The target is a halobacterial output domain-containing protein from Halobacteria, possibly a single domain of it: MPESPHDRSNAGPQAYRTDGYSMISTRVVLVIADETGTEIDALPTLYETINPEALDQLVESATDRAVSVTFEYYNHRITVTGDGEIDVRPV

The starting binder is a nanobody, numbered sequentially along its chain: QVQLVESGGGLVQAEGSLRLSCLVSGDTVSNNILGWYRQAPGKQREFVARIFSERLITYADSVRGRFTISKDNSKKTLYLQMGSLQPEDTAVYYCRLTGIRIYWGQGTQVTVSS

Computed backbone of the complex, before any changes:
């Protein structure tokens, strides 16, 4: 399967900072999987809701909490702030 | 195949401290979240804390400020440091790994006496 631009392993600075580094978009999916007790392969793709690469780039370019993105995914309201915090609320 | 084994539970006095451990064995090649859940007698199992990385940690409101989740990837071990324990914290505590699949540990009993 050819690698798409949205699946690039070169994720910039966050690729080197924590155990099991991943893009913020991957973290959103994992948090929802954990919150709902749903295995990842049973979730709709995040792409159906928001462009994951755009979300990743927005968070990477932000340096503080002044920027946030709010969207709905899998019956949850998700807020991602520029410092990488993820808040999850049921809809 | 992944297995999770909790340890460190026991009887402790109110206001005391206890550290739980969860040893993760098996092949965990994908990104995952590790977490702690608990179930008191007659209650539903409830979320306690989860960790993806040092910068992505979430606590239930009831334990925030008293419990600390952490992990040591070199030892493949998840920890829960529990402080200021109260009788209401009495429960079976379960380790969970969430990824492509969901795996649960067997649980470890924590009993807080008044």

All structures and binding effects here are computed, not measured, and may be mistaken.

The nanobody sits against a helical stretch of the target and its neighboring loops. Binder Ile33 in CDR1 and Phe52 and Leu56 in CDR2 cover the target's Arg27, Leu30 and Val31. Binder Tyr37, Arg50, Arg96 and Thr98 surround target Asp34, while CDR3 runs along target Gly37 to Ile40. Each variant is built on and compared with the reference, the best design so far.

Q: What's the likely effect of glycine 99 to tyrosine with arginine 101 to lysine? In CDR3, Gly99 shares a backbone hydrogen bond with target Ile40, and Arg101 forms a salt bridge with target Glu39.

A: Likely a loss in binding, with no reliable pose. Lysine keeps the charge, so crowding by tyrosine is a plausible but unproven cause.

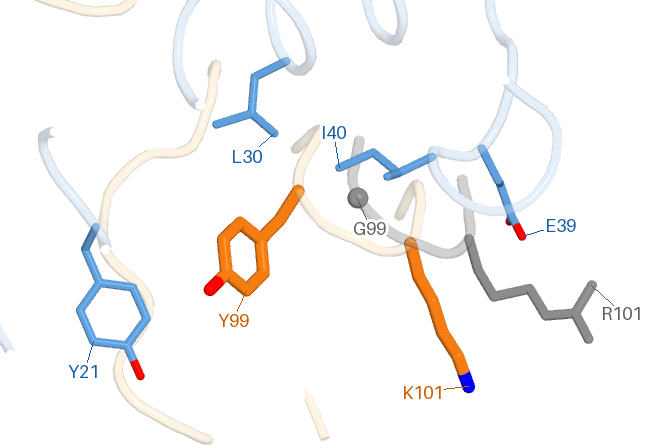
Glycine 99 to tyrosine and arginine 101 to lysine near target Glu39 and Ile40, with old side chains gray, new ones orange and target residues blue. Each close-up shows one of several predicted models, with close polar atoms joined by dashes; the text goes by what most predictions agree on, which may be fewer bonds.

Q: How does asparagine 31 to arginine with serine 53 to arginine change affinity? Asn31 in CDR1 grazes target Tyr21, Ser22, Thr26 and Leu30; Ser53 in CDR2 grazes target Asp19.

A: Probably lowers it. No dependable pose emerges. Two long, positive side chains may be unwelcome near target Arg27.

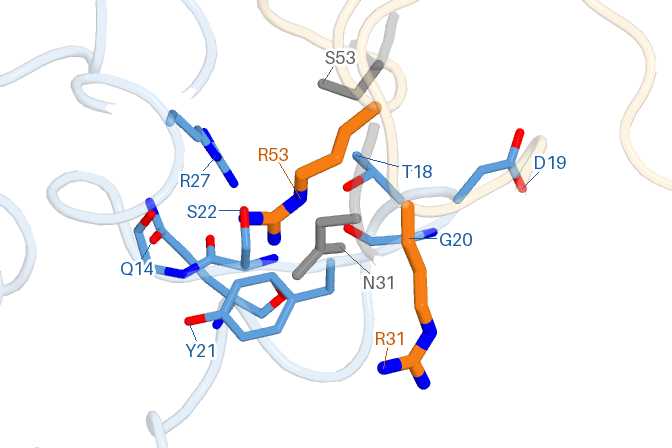
Asparagine 31 and serine 53, each to arginine, overlaid on the reference pose near target Asp19, Tyr21 and Arg27.

Q: Is serine 53 to tyrosine, at that same light contact with target Asp19, a gain or a loss for binding?

A: Seemingly neither, by prediction. The tyrosine rests against target Gly20 and Arg27 and hydrogen-bonds to Ser22. But the pose shifts: binder Arg55 pairs with target Glu85, while binder Asn73 and Gly99 lose their hydrogen bonds. The changes may cancel.

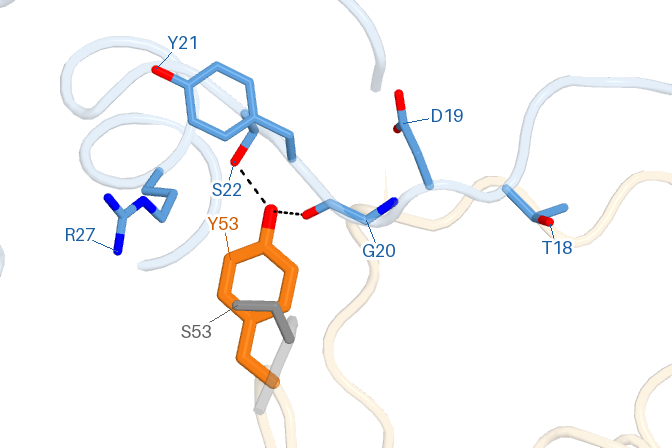
Serine 53 to tyrosine near target Gly20, Ser22 and Arg27.

Q: What should we expect from isoleucine 33 to arginine? Ile33 lies against target Leu30, Val31 and Asp34.

A: Likely a large loss in binding, and the pose becomes uncertain. Despite the nearby aspartate, this largely hydrophobic spot seems unsuited to a long, charged side chain.

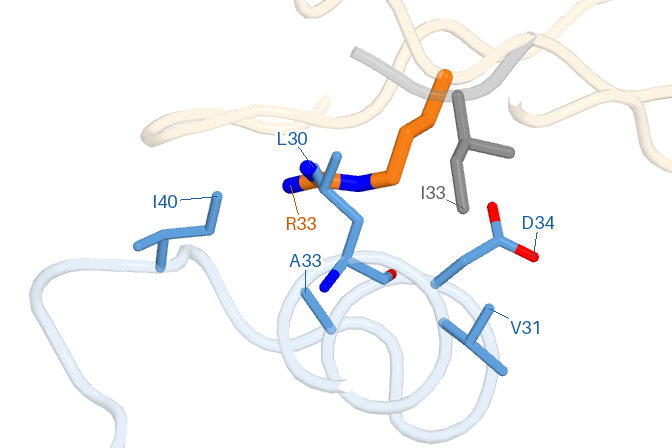
Isoleucine 33 to arginine, overlaid on the reference pose near target Leu30, Val31 and Asp34.

Q: How does isoleucine 100 to tyrosine with isoleucine 102 to valine change affinity? In CDR3, Ile100 skims target Glu39 to Asp41, and Ile102 nestles against target Gly37 to Glu39.

A: Probably lowers it sharply, with no trustworthy pose. Either added bulk at 100 or reduced packing at 102 could be responsible.

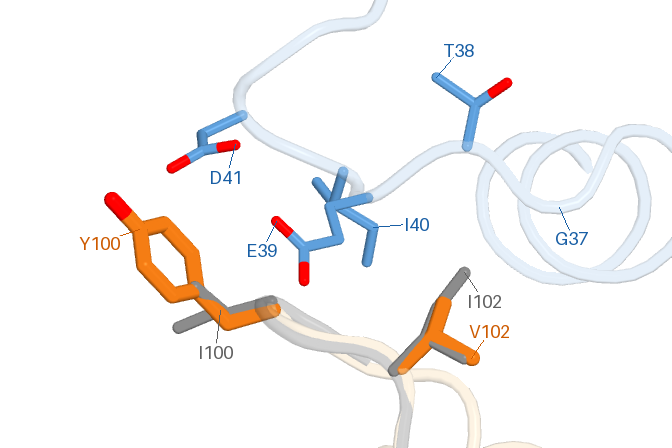
Isoleucine 100 to tyrosine and isoleucine 102 to valine, overlaid on the reference pose along target Gly37 to Asp41.

Q: Would you call serine 53 to aspartate a gain or a loss? The serine only brushes target Asp19.

A: A predicted gain, making this the reference. Asp53 forms a salt bridge with target Arg27. That apparently outweighs binder Asn73 leaving target Asp19 and binder Arg55 approaching the like-charged Arg27.

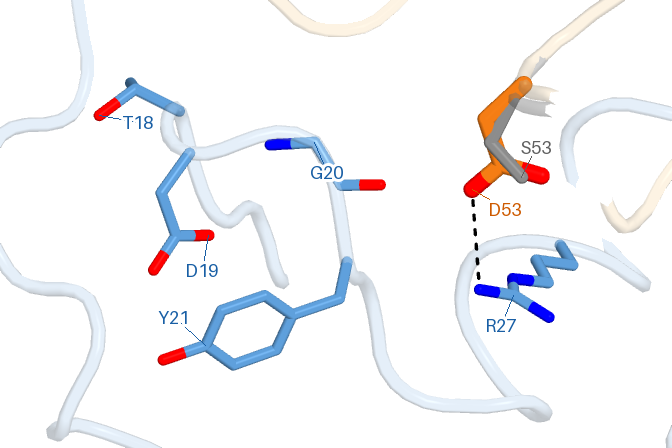
Serine 53 to aspartate near target Asp19 and Arg27.

Q: What's the likely effect of glycine 99 to serine with arginine 101 to lysine? Gly99 bonds to the backbone of target Ile40, and Arg101 now pairs with target Glu39 and Asp41.

A: Likely a large gain in binding, and both substitutions carry forward. Lys101 keeps both salt bridges, while Ser99 only lightly meets target Tyr16, Leu30 and Ile40. In CDR1, Val29 and Ser30 gain contacts at target Thr18 and Asp19. The nanobody may be better seated, but neither substitution can be credited alone.

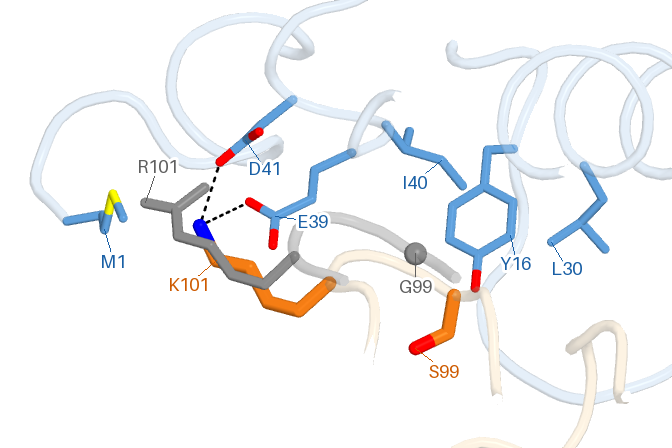
Glycine 99 to serine and arginine 101 to lysine near target Tyr16, Glu39, Ile40 and Asp41.

Q: How does aspartate 53 to serine with leucine 56 to arginine change affinity? Asp53 pairs with target Arg27, and Leu56 covers target Arg27, Val31 and Ile86.

A: Probably lowers it greatly. Ser53 makes no lasting contact, and the recent CDR1 contacts disappear. Arg56 reaches target Gly84 and Glu85 but sits close to Arg27. Trading attraction for repulsion there plausibly costs more than the new bonds repay.

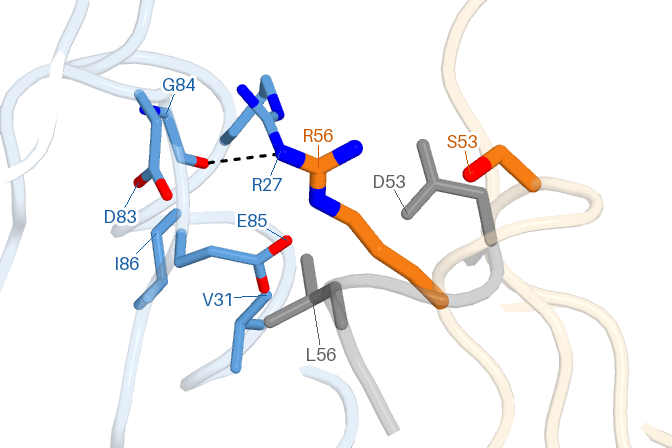
Aspartate 53 to serine and leucine 56 to arginine near target Arg27, Val31 and Glu85.

Q: Is isoleucine 33 to arginine with aspartate 53 to asparagine a gain or a loss? Ile33 touches target Leu30, Val31 and Asp34; Asp53 pairs with target Arg27.

A: Seemingly a heavy loss in predicted binding, with no settled pose. Asparagine gives up the charge, but Arg33 did similar damage alone and could explain the result.

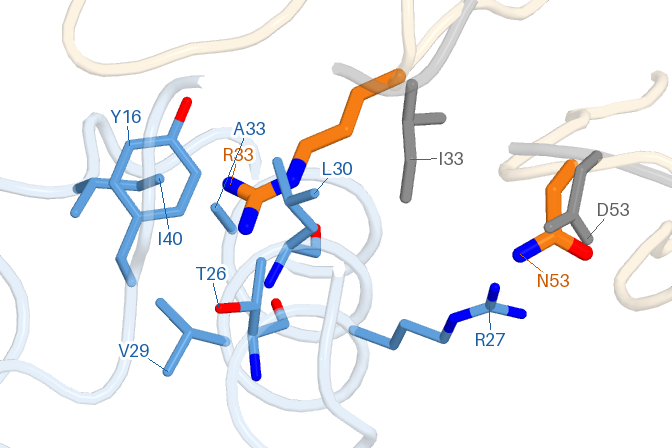
Isoleucine 33 to arginine and aspartate 53 to asparagine, overlaid on the reference pose near target Arg27 and Leu30.

Q: What should we expect from asparagine 31 to aspartate with phenylalanine 52 to leucine? Asn31 now hydrogen-bonds along the target's Tyr16 to Gly20 loop and touches Thr26. Phe52 lies on target Ser22, Arg27 and Leu30.

A: Likely a gain in binding, and this becomes the reference. Asp31 retains only target Thr26, and Leu52 keeps Arg27 and Leu30. Binder Val29 and Ser30 release target Thr18 and Asp19, while binder Asp53 and Glu54 engage target Tyr21. The smaller leucine may let CDR2 settle closer, though the substitutions are not tested separately.

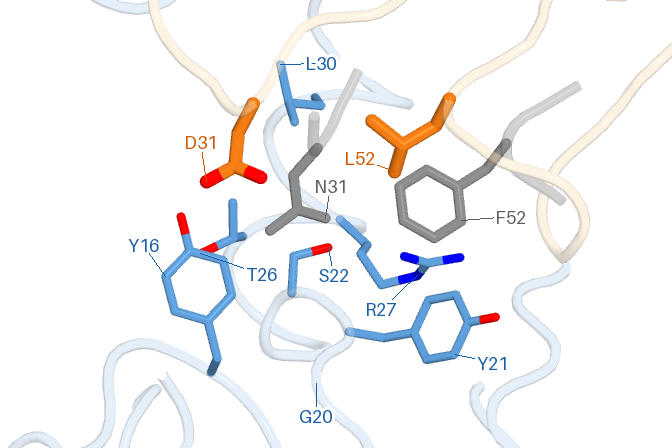
Asparagine 31 to aspartate and phenylalanine 52 to leucine near target Tyr21, Thr26, Arg27 and Leu30.

Q: How does leucine 56 to proline with threonine 98 to arginine change affinity? Leu56 covers target Arg27 and Val31. Thr98 fits against target Ala33 and hydrogen-bonds to Asp34.

A: Probably lowers it steeply, leaving the pose unresolved. Proline may distort CDR2, or arginine may overfill the threonine's space.

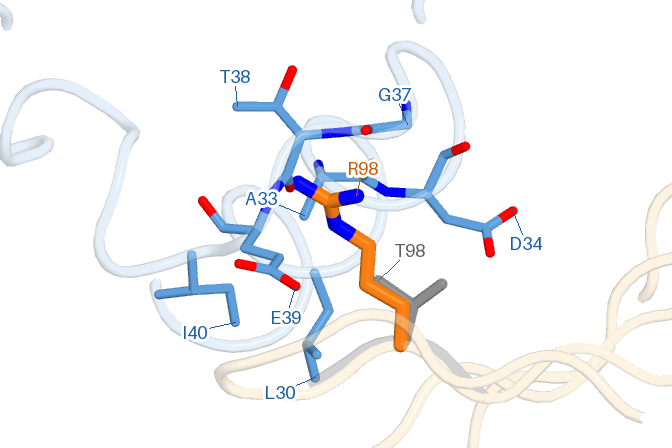
Threonine 98 to arginine, overlaid on the reference pose near target Ala33 and Asp34.

Q: Would you call asparagine 32 to tyrosine a gain or a loss? This CDR1 residue just grazes target Leu30.

A: A wash, by prediction. The ring also makes only glancing contact, so it probably adds little. Binder Asp31 picks up target Tyr16 without evident benefit.

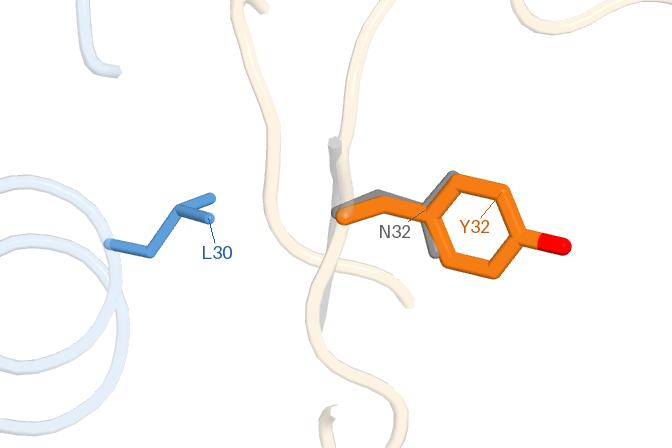
Asparagine 32 to tyrosine near target Leu30.

Q: What's the likely effect of arginine 50 to asparagine with leucine 52 to arginine? Arg50 forms salt bridges with target Asp34 and Glu35, and Leu52 rests on target Arg27 and Leu30.

A: Likely a large loss in binding, with no reliable pose. The pair removes a positive charge from an acidic patch and adds one beside target Arg27; either could hurt.

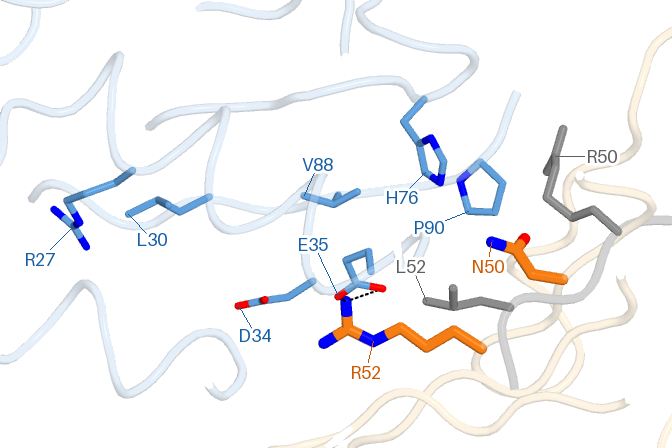
Arginine 50 to asparagine and leucine 52 to arginine near target Arg27, Leu30, Asp34 and Glu35.

Q: How does threonine 28 to isoleucine change affinity? This CDR1 residue has no persistent target contact.

A: Probably leaves it unchanged. Isoleucine makes none either, suggesting the position lies outside the interface.

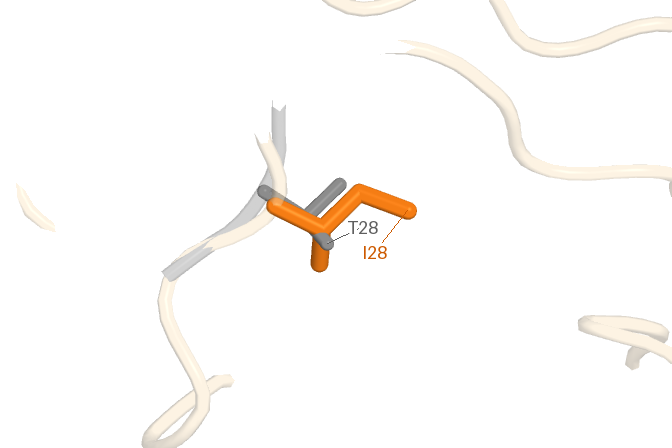
Threonine 28 to isoleucine, with no target residue near enough to draw.

Q: Is isoleucine 102 to glycine a gain or a loss? Ile102 lies along target Gly37, Thr38 and Glu39, its backbone hydrogen-bonded to Glu39.

A: Seemingly a major loss in predicted binding, and the pose is uncertain. Glycine removes the packing surface and may loosen CDR3. The earlier variant containing valine here also fared badly.

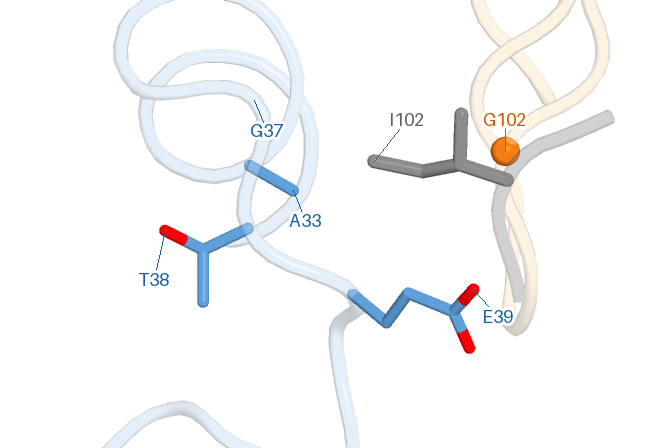
Isoleucine 102 to glycine near target Gly37, Thr38 and Glu39.

Q: What should we expect from serine 99 to valine? In the current reference, Ser99 shares a backbone hydrogen bond with target Ile40.

A: Likely a large loss in binding, with no dependable pose. Glycine and serine are accommodated here while variants with valine or tyrosine suffer, suggesting that space is tight.

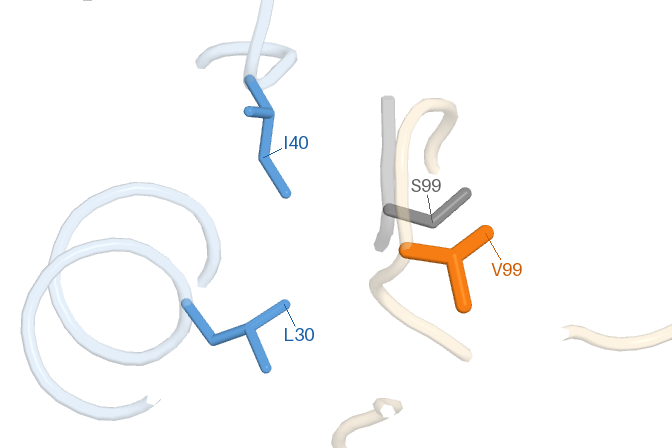
Serine 99 to valine near target Leu30 and Ile40.

Q: How does serine 30 to valine change affinity? Ser30 in CDR1 hydrogen-bonds to target Tyr16.

A: Probably leaves it unchanged. Valine merely brushes the tyrosine, so that hydrogen bond appears dispensable.

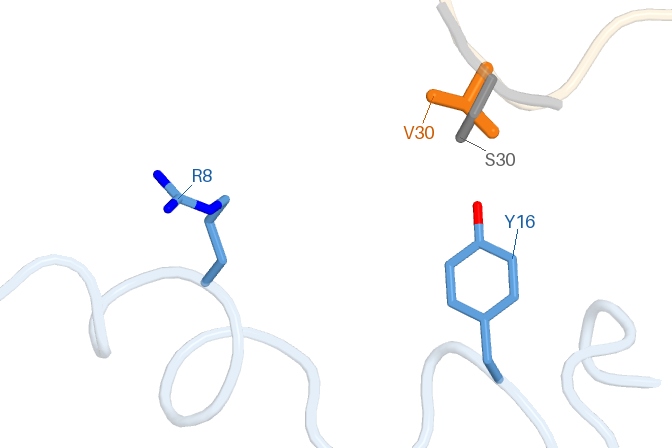
Serine 30 to valine near target Arg8 and Tyr16.

The best design carries Asp31, Leu52, Asp53, Ser99 and Lys101, and is predicted to bind far better than the start: QVQLVESGGGLVQAEGSLRLSCLVSGDTVSDNILGWYRQAPGKQREFVARILDERLITYADSVRGRFTISKDNSKKTLYLQMGSLQPEDTAVYYCRLTSIKIYWGQGTQVTVSS

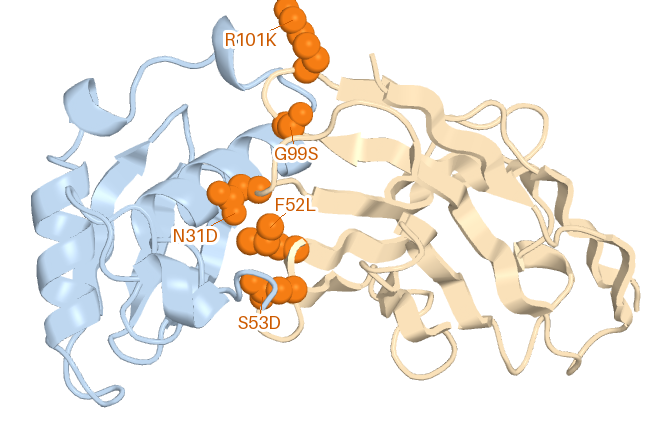
The final complex, with the target pale blue, the binder pale orange and side chains that differ from the start as orange spheres.

The predictions favor hydrophobic side chains at binder positions 33, 52 and 56, covering target Leu30, Val31 and the stalk of Arg27. They favor matched charges around that patch: binder Asp53 against target Arg27, binder Arg50 and Arg96 against target Asp34, with Arg50 also reaching Glu35, and binder Lys101 against target Glu39 and Asp41. CDR3 appears to need a small residue at 99, by target Ile40, and a substantial hydrophobic side chain at 102, with Thr98 best left beside target Asp34.

Binder positions 28, 30 and 32 tolerate the substitutions tried, without predicted benefit. The changes to avoid are arginine at 33, new positive charges near target Arg27, bulk at 99 and removal of the side chain at 102.